How does a binder cover a surface that mixes charge with grease? The site here, on a reverse transcriptase zinc-binding domain-containing protein from Setaria (possibly a single domain of it), sets glutamates beside nonpolar side chains on helices flanked by loops. Burying the nonpolar parts releases water, but a buried carboxylate needs new partners to replace the water it loses.

The target sequence is MAIHCYNCVLCNGAVEESMFHLFFTCQFSEVCWEYLGIVWNTTAQPTDMVIEAKQNFGSSAFREIMITGCWGIWCHRNAIIFDSAGISLVTWKATFREELSNTIIRAKPSLKAFLNPWLCNLN

The binder is a nanobody, starting from QVQLQESGGGLVQAGGSLRLSCAASGSLAGVKSMTWYRQAPGKQREWVATMTKNDITYYASSVEGRFTLSRDNAKNTVYLQMNSLKPEDTAVYYCNLIKADVRYWGQGTQVTVSS

Structure prediction before any mutation:
């Protein structure tokens, strides 16, 4: 069974899409993480990557921020493929901020206390 | 190990310009990204701009159109040209880079924009 594989739309088709490339090694995604202050050690196993990045980020909010970042990347990739959108950091930022705001609404008080000012200070 | 040294900060009047330099102790070859952050007193550090290894640049909305990233590989130096400076740009500016998946930071350079 052959499945049609797409090149990554977030790096202008420079490499074949894989989930690892999409989230962690694509130049667009790397800028997204840089914006959030997250660094990935892509030579480590995936679980170790997350452990190291969490430790280096230094906040208990790391998981919420990381998951929301990934969600934004996924949504942006889908918008390009299915809705003919262009590559846009501004669009990804908007998606990220909206989803994180929704997460904050349901968050326990200590997490709200960290995330609200953190999100307000994002450029 | 990569050491980074920022320079070029100082006092400038609003509307003025400064060029910050970030000199690396080694080659910029293999650098994944080079980023400037800034931190004003009492505020969180905020992202300013990133240059990818393929020289694609991204800027925070507050600085886009006013700030420009560039680099000089022969001097192992990244530059941030800051034009039309505003008092709100007053901060300590930090460069960093990622090489071999390790992030390296400079010590920062003070930029003060008076009204």
């Amino acid at each position: 069974m052959a499945i049609h594989c797409y090149n990554c739309v977030l790096c202008n088709g420079a490499v074949e899409e894989s989930m690892f490339h999409l989230f962690f090694t694509c130049q667009f995604s790397e800028v997204c993480w840089e914006y959030l202050g997250i660094v990935w050690n892509t030579t480590a196993q995936p679980t170790d990557m997350v452990i190291e990045a969490k430790q280096n980020f230094g906040s208990s909010a790391f998981r919420e921020i990381m998951i929301t970042g990934c969600w934004g990347i996924w949504c942006h990739r889908n918008a390009i493929i299915f809705d003919s959108a262009g590559i846009s950091l501004v669009t990804w930022k908007a998606t990220f901020r909206e989803e994180l705001s929704n997460t904050i609404i349901r968050a326990k008080p200590s997490l709200k206390a960290f995330l609200n000012p953190w999100l307000c200070n994002l450029n | 190990q990569v050491q980074l040294q920022e320079s070029g900060g100082g006092l400038v009047q609003a509307g003025g310009s400064l060029r910050l330099s970030c000199a690396a102790s080694g080659s910029l070859a293999g650098v994944k990204s080079m980023t400037w952050y800034r931190q004003a007193p009492g505020k969180q550090r905020e992202w300013v701009a990133t240059m990818t290894k393929n020289d694609i640049t991204y800027y925070a909305s507050s600085v886009e159109g006013r700030f420009t990233l560039s680099r000089d590989n022969a001097k192992n130096t990244v530059y941030l040209q800051m034009n039309s400076l505003k008092p709100e740009d007053t901060a300590v500016y930090y460069c960093n880079l990622i090489k071999a998946d390790v992030r390296y930071w400079g010590q920062g350079t003070q930029v003060t924009v008076s009204s």

Structures and outcomes alike are computed, with each verdict on binding drawn from a predicted interface rather than a measurement. Numbering runs sequentially along each chain, without an antibody scheme. Every mutation is in the nanobody, and each mutant is compared with the working design, the best so far.

In CDR1, K32 lies against target E30 and forms a salt bridge with it. What does K32->H do? The mutant comes out far behind in the prediction, with no reliable binding arrangement. Histidine is shorter and mostly neutral, so it probably cannot replace the positive charge lysine brings to E30.

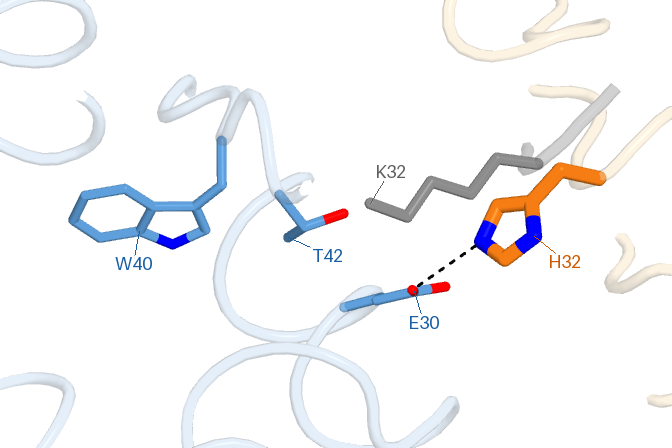
K32->H near target E30, W40 and T42, with the old side chain gray, the new one orange and target residues blue. Throughout, dashed lines are the polar contacts of just the one model drawn; the text goes by what most predictions agree on, which may be fewer bonds.

T35, also in CDR1, touches target E34 and hydrogen-bonds to it. How does T35->Y fare? It is expected to hurt badly, and the model cannot place the nanobody with confidence. Tyrosine keeps a hydroxyl, but on a ring that may be too bulky for this spot.

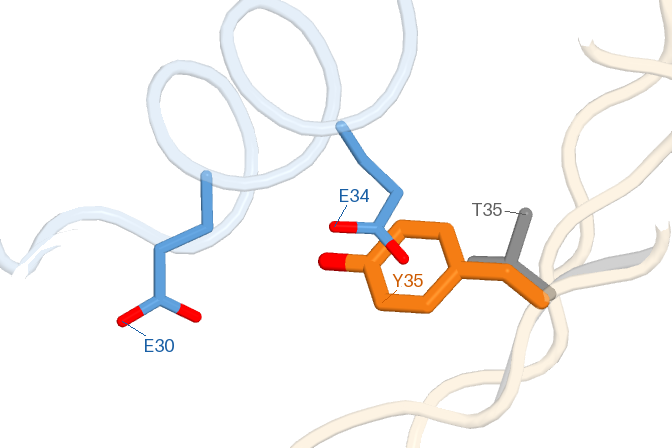
T35->Y overlaid on the working design's pose, with target E30 and E34.

R103 in CDR3 makes a salt bridge to target E34 and rests on target V39. What follows from R103->N? Binding becomes far less likely, by the model, and no dependable pose emerges. Asparagine presumably lacks both the charge and the reach to serve those residues.

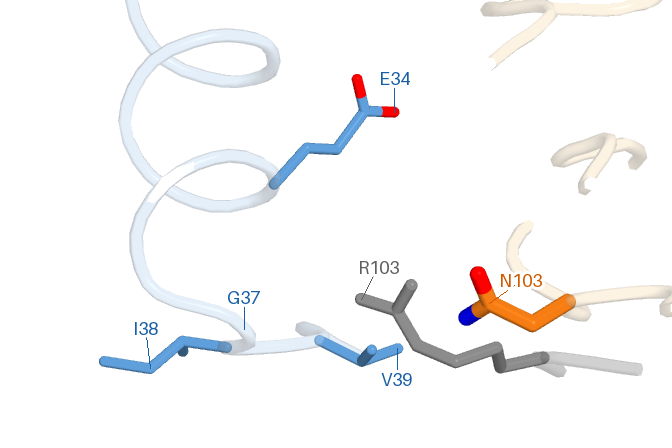
R103->N with target E34, G37, I38 and V39.

In CDR2, N54 only grazes target Q27. What about N54->D, which changes charge but hardly shape? This mutant comes out ahead in the prediction and becomes the working design. D54 hydrogen-bonds to Q27, plausibly because a carboxylate is a strong acceptor for the glutamine's amide hydrogens.

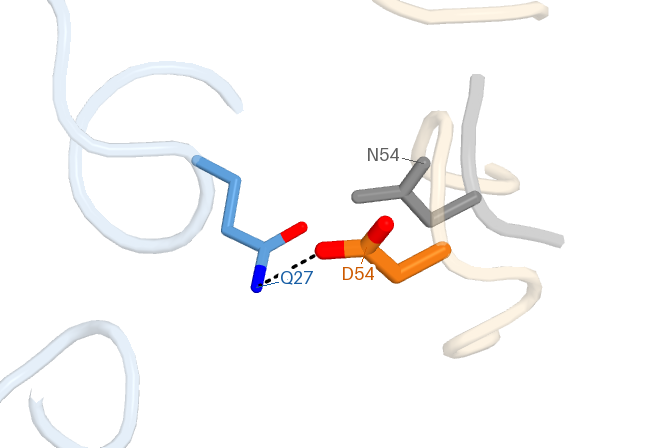
N54->D with target Q27.

Nearby, T52 both leans on target Q27 and hydrogen-bonds to it. How does T52->N compare? It falls far behind in the prediction. N52 scarcely reaches Q27, and although binder S61 gains a hydrogen bond to the target N123 backbone, binder D101 slips off target N41. Asparagine seems to offer neither threonine's bonding geometry nor its small nonpolar surface.

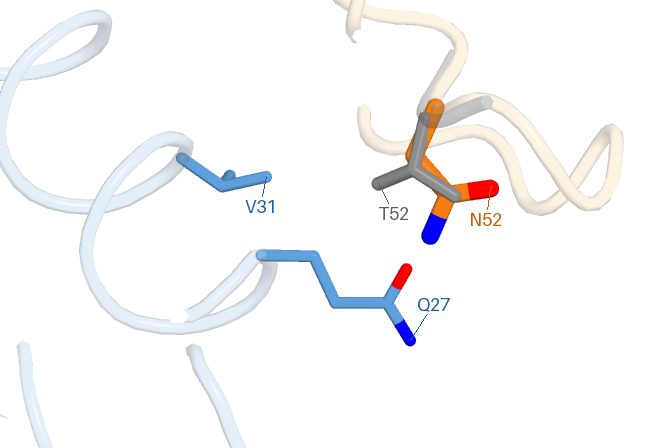
T52->N with target Q27 and V31.

What happens with T52->F, which puts a ring in place of that same hydroxyl partner for Q27? The mutation is expected to help and is carried forward. F52 spreads across target Q27, E30 and V31, while binder K32 gains a hydrogen bond to the target T25 backbone, S33 one to E30, and W47 contact with V31. Binder Y37 loses its bond to the E34 backbone, and D101 loosens from target N41 and T42. Broad nonpolar coverage of the helix apparently outweighs the lost bonds.

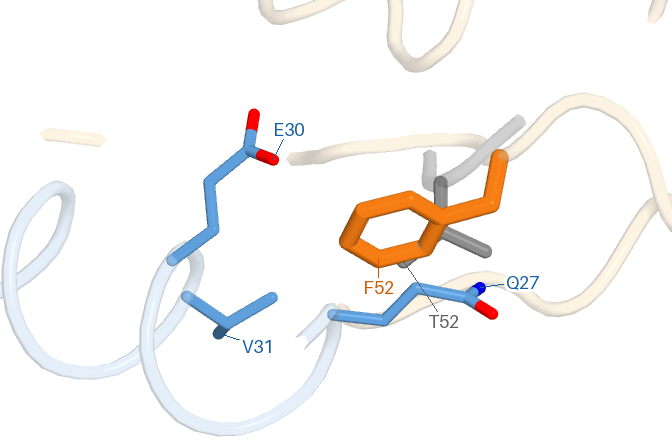
T52->F with target Q27, E30 and V31.

I98 in CDR3 just brushes target E30. What is the effect of I98->W? The mutant is less likely to bind, by the model. W98 does lie against target E30 and T42, and binder D101 regains its bond to T42, but binder E46 stops nestling against target N123. The contacts do not clearly explain the decline.

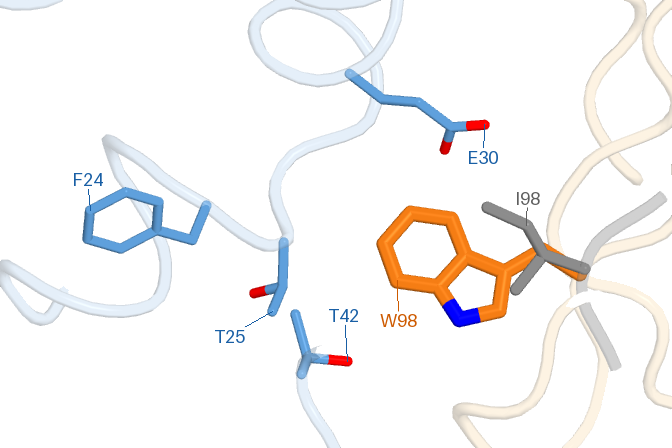
I98->W with target F24, T25, E30 and T42.

R103 still pairs with target E34 and touches target V39. How does R103->H turn out? The prediction puts it far behind, without a trustworthy pose. As with asparagine, a shorter, largely uncharged side chain probably leaves E34 short of a partner.

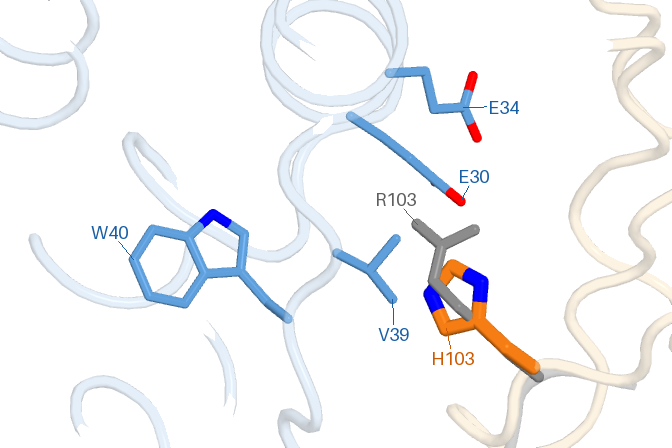
R103->H with target E30, E34, V39 and W40.

K32 now bonds to target E30 and the T25 backbone, S33 hydrogen-bonds to E30, I98 skims E30, and D101 skims target T42 and T43. What do K32->H, S33->R, I98->Y and D101->H do together? The mutant comes out ahead in the prediction and becomes the working design.

H32 touches and hydrogen-bonds to E30, while R33 forms salt bridges with E30 and E34. Y98 rests on target V39 and hydrogen-bonds to the W40 backbone, and H101 meets T43. Binder Y58 loses contact with target L89, and binder S62 its bond to N123. No single mutation can take the credit, but R33 may supply the charge that was missing when K32->H stood alone.

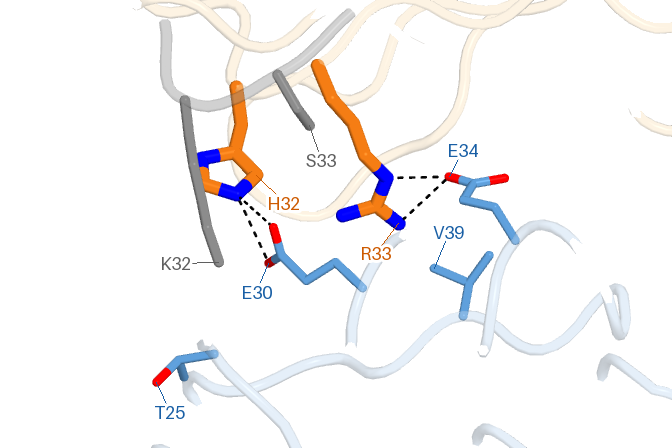
S33->R and K32->H with target T25, E30, E34 and V39.

With R33 present, R103 keeps its salt bridge to target E34 and its contact with V39. What does R103->H do in this setting? It is expected to hurt, though less severely than before. H103 keeps V39 but loses the salt bridge, and binder T35 and T50 hydrogen-bond to E34 as Y37 lets go of it. R33 may cushion the loss, yet neutral bonds seem an incomplete substitute for arginine.

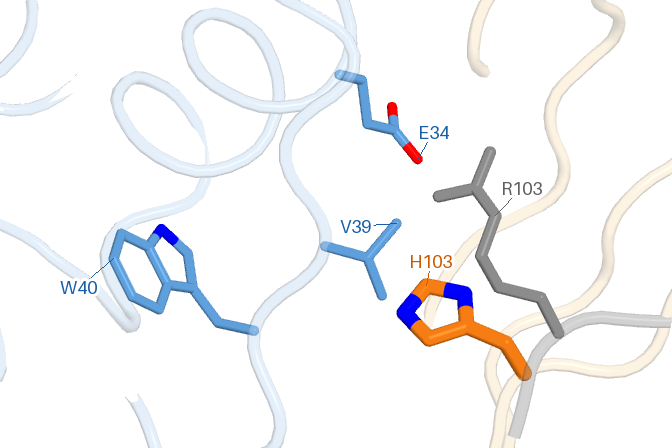
R103->H with target E34, V39 and W40.

R33 bridges target E30 and E34, F52 covers Q27, E30 and V31, Y58 contacts F28 and V31, and H101 touches T43. What comes of R33->Q, F52->Y, Y58->N and H101->N together? The mutant is much less likely to bind, by the model, which finds no convincing pose. Lost charge and lost aromatic surface are both plausible causes and cannot be separated.

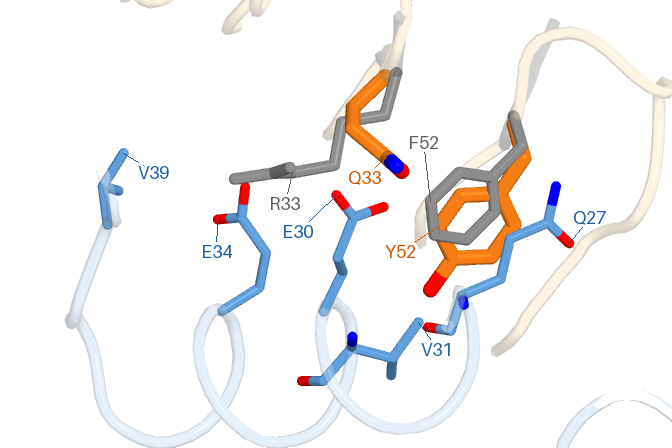
F52->Y and R33->Q overlaid on the working design's pose, with target Q27, E30, V31, E34 and V39.

L28 in CDR1 has no lasting contact with the target. What does L28->I change? The prediction is about level, so the working design stays. I28 also stays clear of the target, as fits a swap of similar side chains outside the interface.

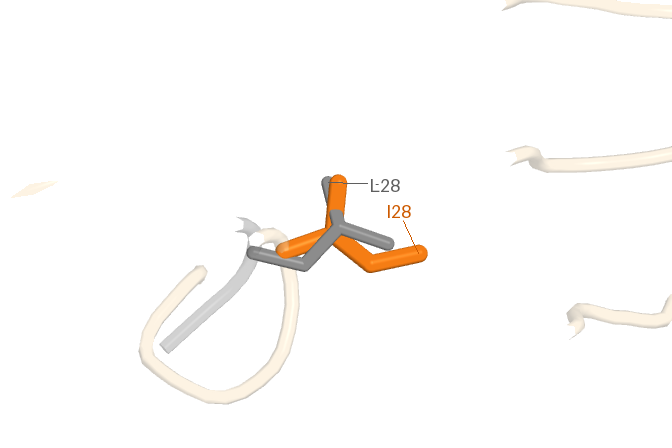
L28->I, with no target residue close enough to draw.

R33 pairs with target E30 and E34, T35 now only grazes E34, and F52 and Y58 flank target V31. How does the combination R33->Y, T35->P, F52->T and Y58->L fare? It lands far behind in the prediction, with no reliable placement. It removes a charge and the rings over V31, and proline may distort the nanobody's strand, so the blame cannot be assigned.

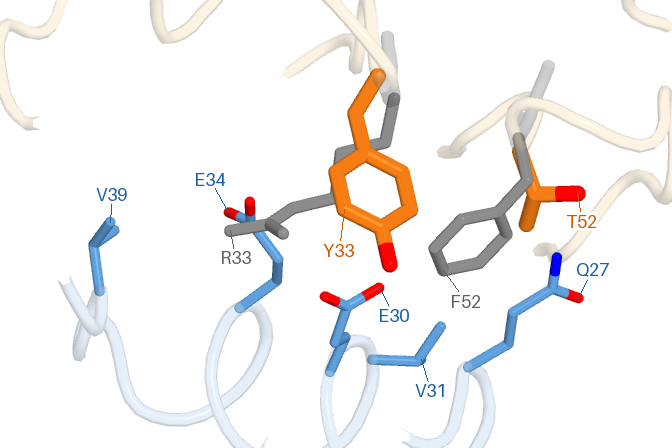
R33->Y and F52->T overlaid on the working design's pose, with target Q27, E30, V31, E34 and V39.

F52 spans target Q27, E30 and V31. What is the result of F52->M, another nonpolar side chain? Binding is less likely, by the model. M52 keeps Q27 and V31 but not E30, and binder W47 comes off V31, although binder T35 bonds to E34 and Y58 reaches target L89. A flexible chain probably covers this patch less well than a flat ring.

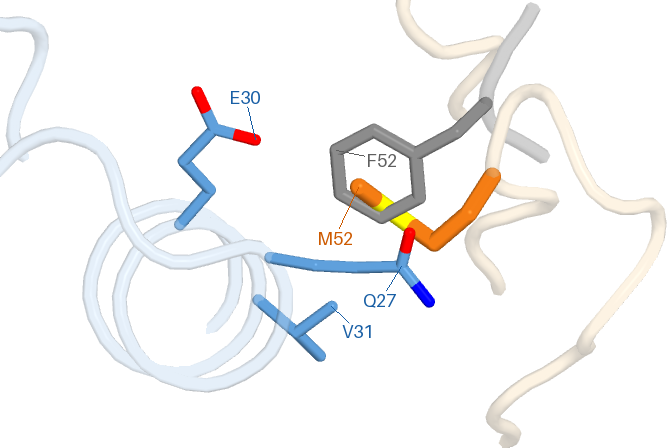
F52->M with target Q27, E30 and V31.

V102 sits in CDR3 without steadily touching the target. Does V102->I matter? It is expected to make little difference and is not kept. I102 finds no partner either, so its extra carbon presumably has nothing on the target to cover.

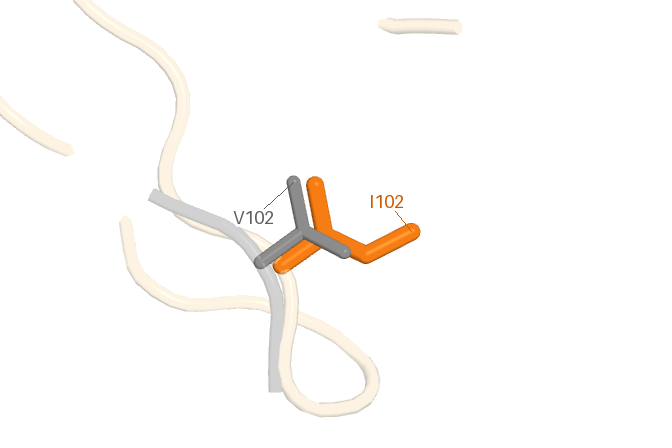
V102->I, with no target residue close enough to draw.

F52 covers target Q27, E30 and V31, D54 hydrogen-bonds to Q27, I56 brushes Q27, and Y98 engages V39 and the W40 backbone. What happens under F52->Y, D54->E, I56->V and Y98->V? Together they are expected to hurt greatly.

Y52 stays on Q27 and V31 and hydrogen-bonds to E30 and the Q27 backbone, V56 still brushes Q27, and binder T35 and S62 gain bonds to target E34 and N123. However, E54 and V98 have no steady target contact. Those losses may outweigh the new bonds, though no mutation is isolated here.

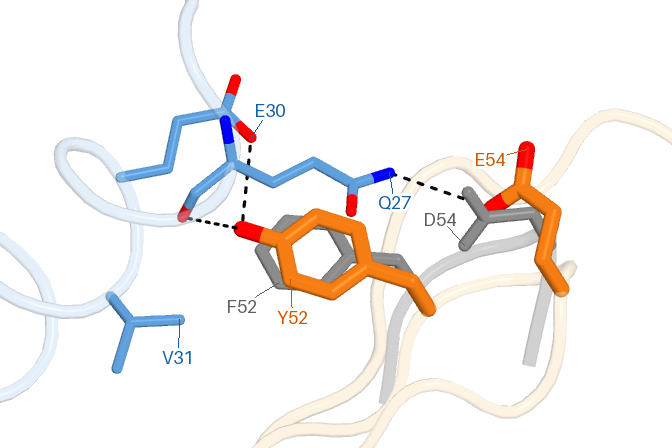
F52->Y and D54->E with target Q27, E30 and V31.

M34 in the nanobody's CDR1 makes no persistent target contact. What about M34->A? The mutant roughly ties in the prediction, and the working design is unchanged. A34 has no steady contact either. This position usually faces the nanobody's core, so the tie says little about folding stability.

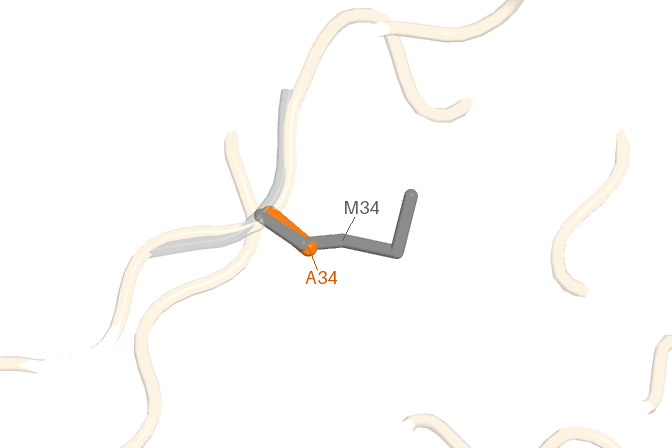
M34->A, with no target residue close enough to draw.

F52 and Y58 lie over target V31, D54 bonds to Q27, and R103 engages E34 and V39. Where do F52->I, D54->N, Y58->L and R103->G lead? The mutant comes out far behind in the prediction, and its placement is uncertain. Earlier single mutants favor F52, D54 and R103, so several losses probably add up.

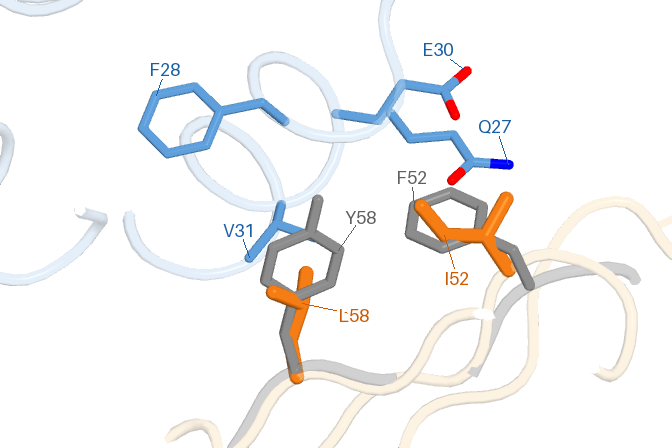
Y58->L and F52->I overlaid on the working design's pose, with target Q27, F28, E30 and V31.

T35 makes only glancing contact with target E34. What does T35->K do beside that carboxylate? Binding becomes far less likely, by the model, with no credible pose. Since tyrosine also fares badly here, limited room is a reasonable guess, and lysine may also repel binder R33 and R103.

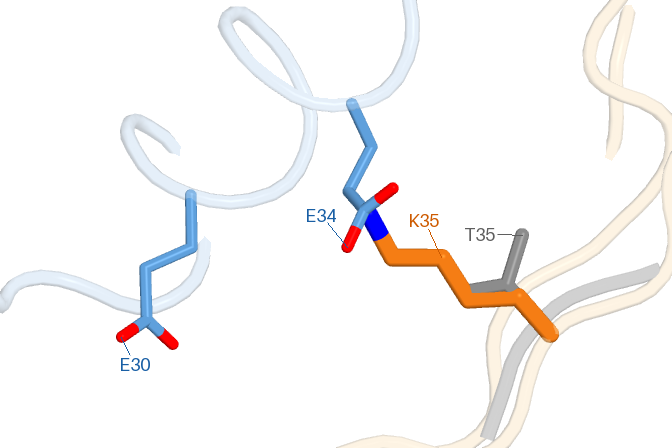
T35->K overlaid on the working design's pose, with target E30 and E34.

The best design overall carries K32->H, S33->R, T52->F, N54->D, I98->Y and D101->H. It comes out far ahead of the start in the prediction, although its modelled interface is only moderately confident.

Its sequence is QVQLQESGGGLVQAGGSLRLSCAASGSLAGVHRMTWYRQAPGKQREWVATMFKDDITYYASSVEGRFTLSRDNAKNTVYLQMNSLKPEDTAVYYCNLYKAHVRYWGQGTQVTVSS

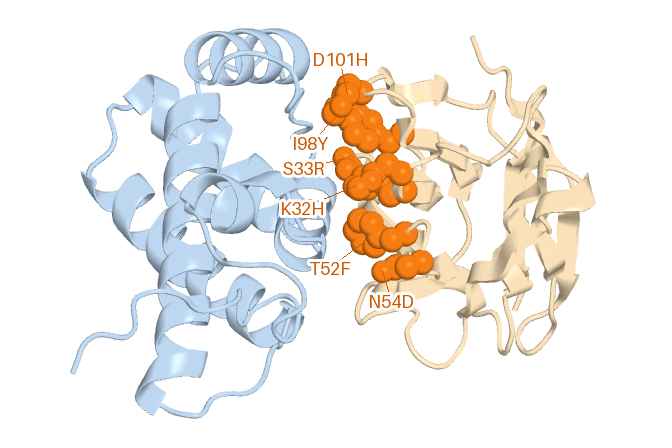
The final complex, with the target pale blue, the binder pale orange and side chains that differ from the start as orange spheres.

What, then, does this target want? The predictions favor long, positively charged side chains facing its E30 and E34, supplied by binder R33 and R103, with hydrogen bonds from H32 and Y37. Over the target's Q27, E30 and V31, they favor a flat nonpolar ring at binder position 52, with a short acceptor, D54, for Q27. Binder W47, T50 and Y58 complete the cover around V31. At the edges, binder Y98 and H101 meet the target loop from V39 to T43, and Q44 and E46 meet N121 and N123, though none of their contributions is isolated.

The predictions argue against shortening or neutralizing R103, removing the positive charge at binder position 32 with no replacement nearby, enlarging T35, or trading the ring at 52 for a small polar or flexible side chain. Tryptophan at binder position 98 is also disfavored despite its added contact, while the swaps tried away from the interface leave predicted binding about where it is.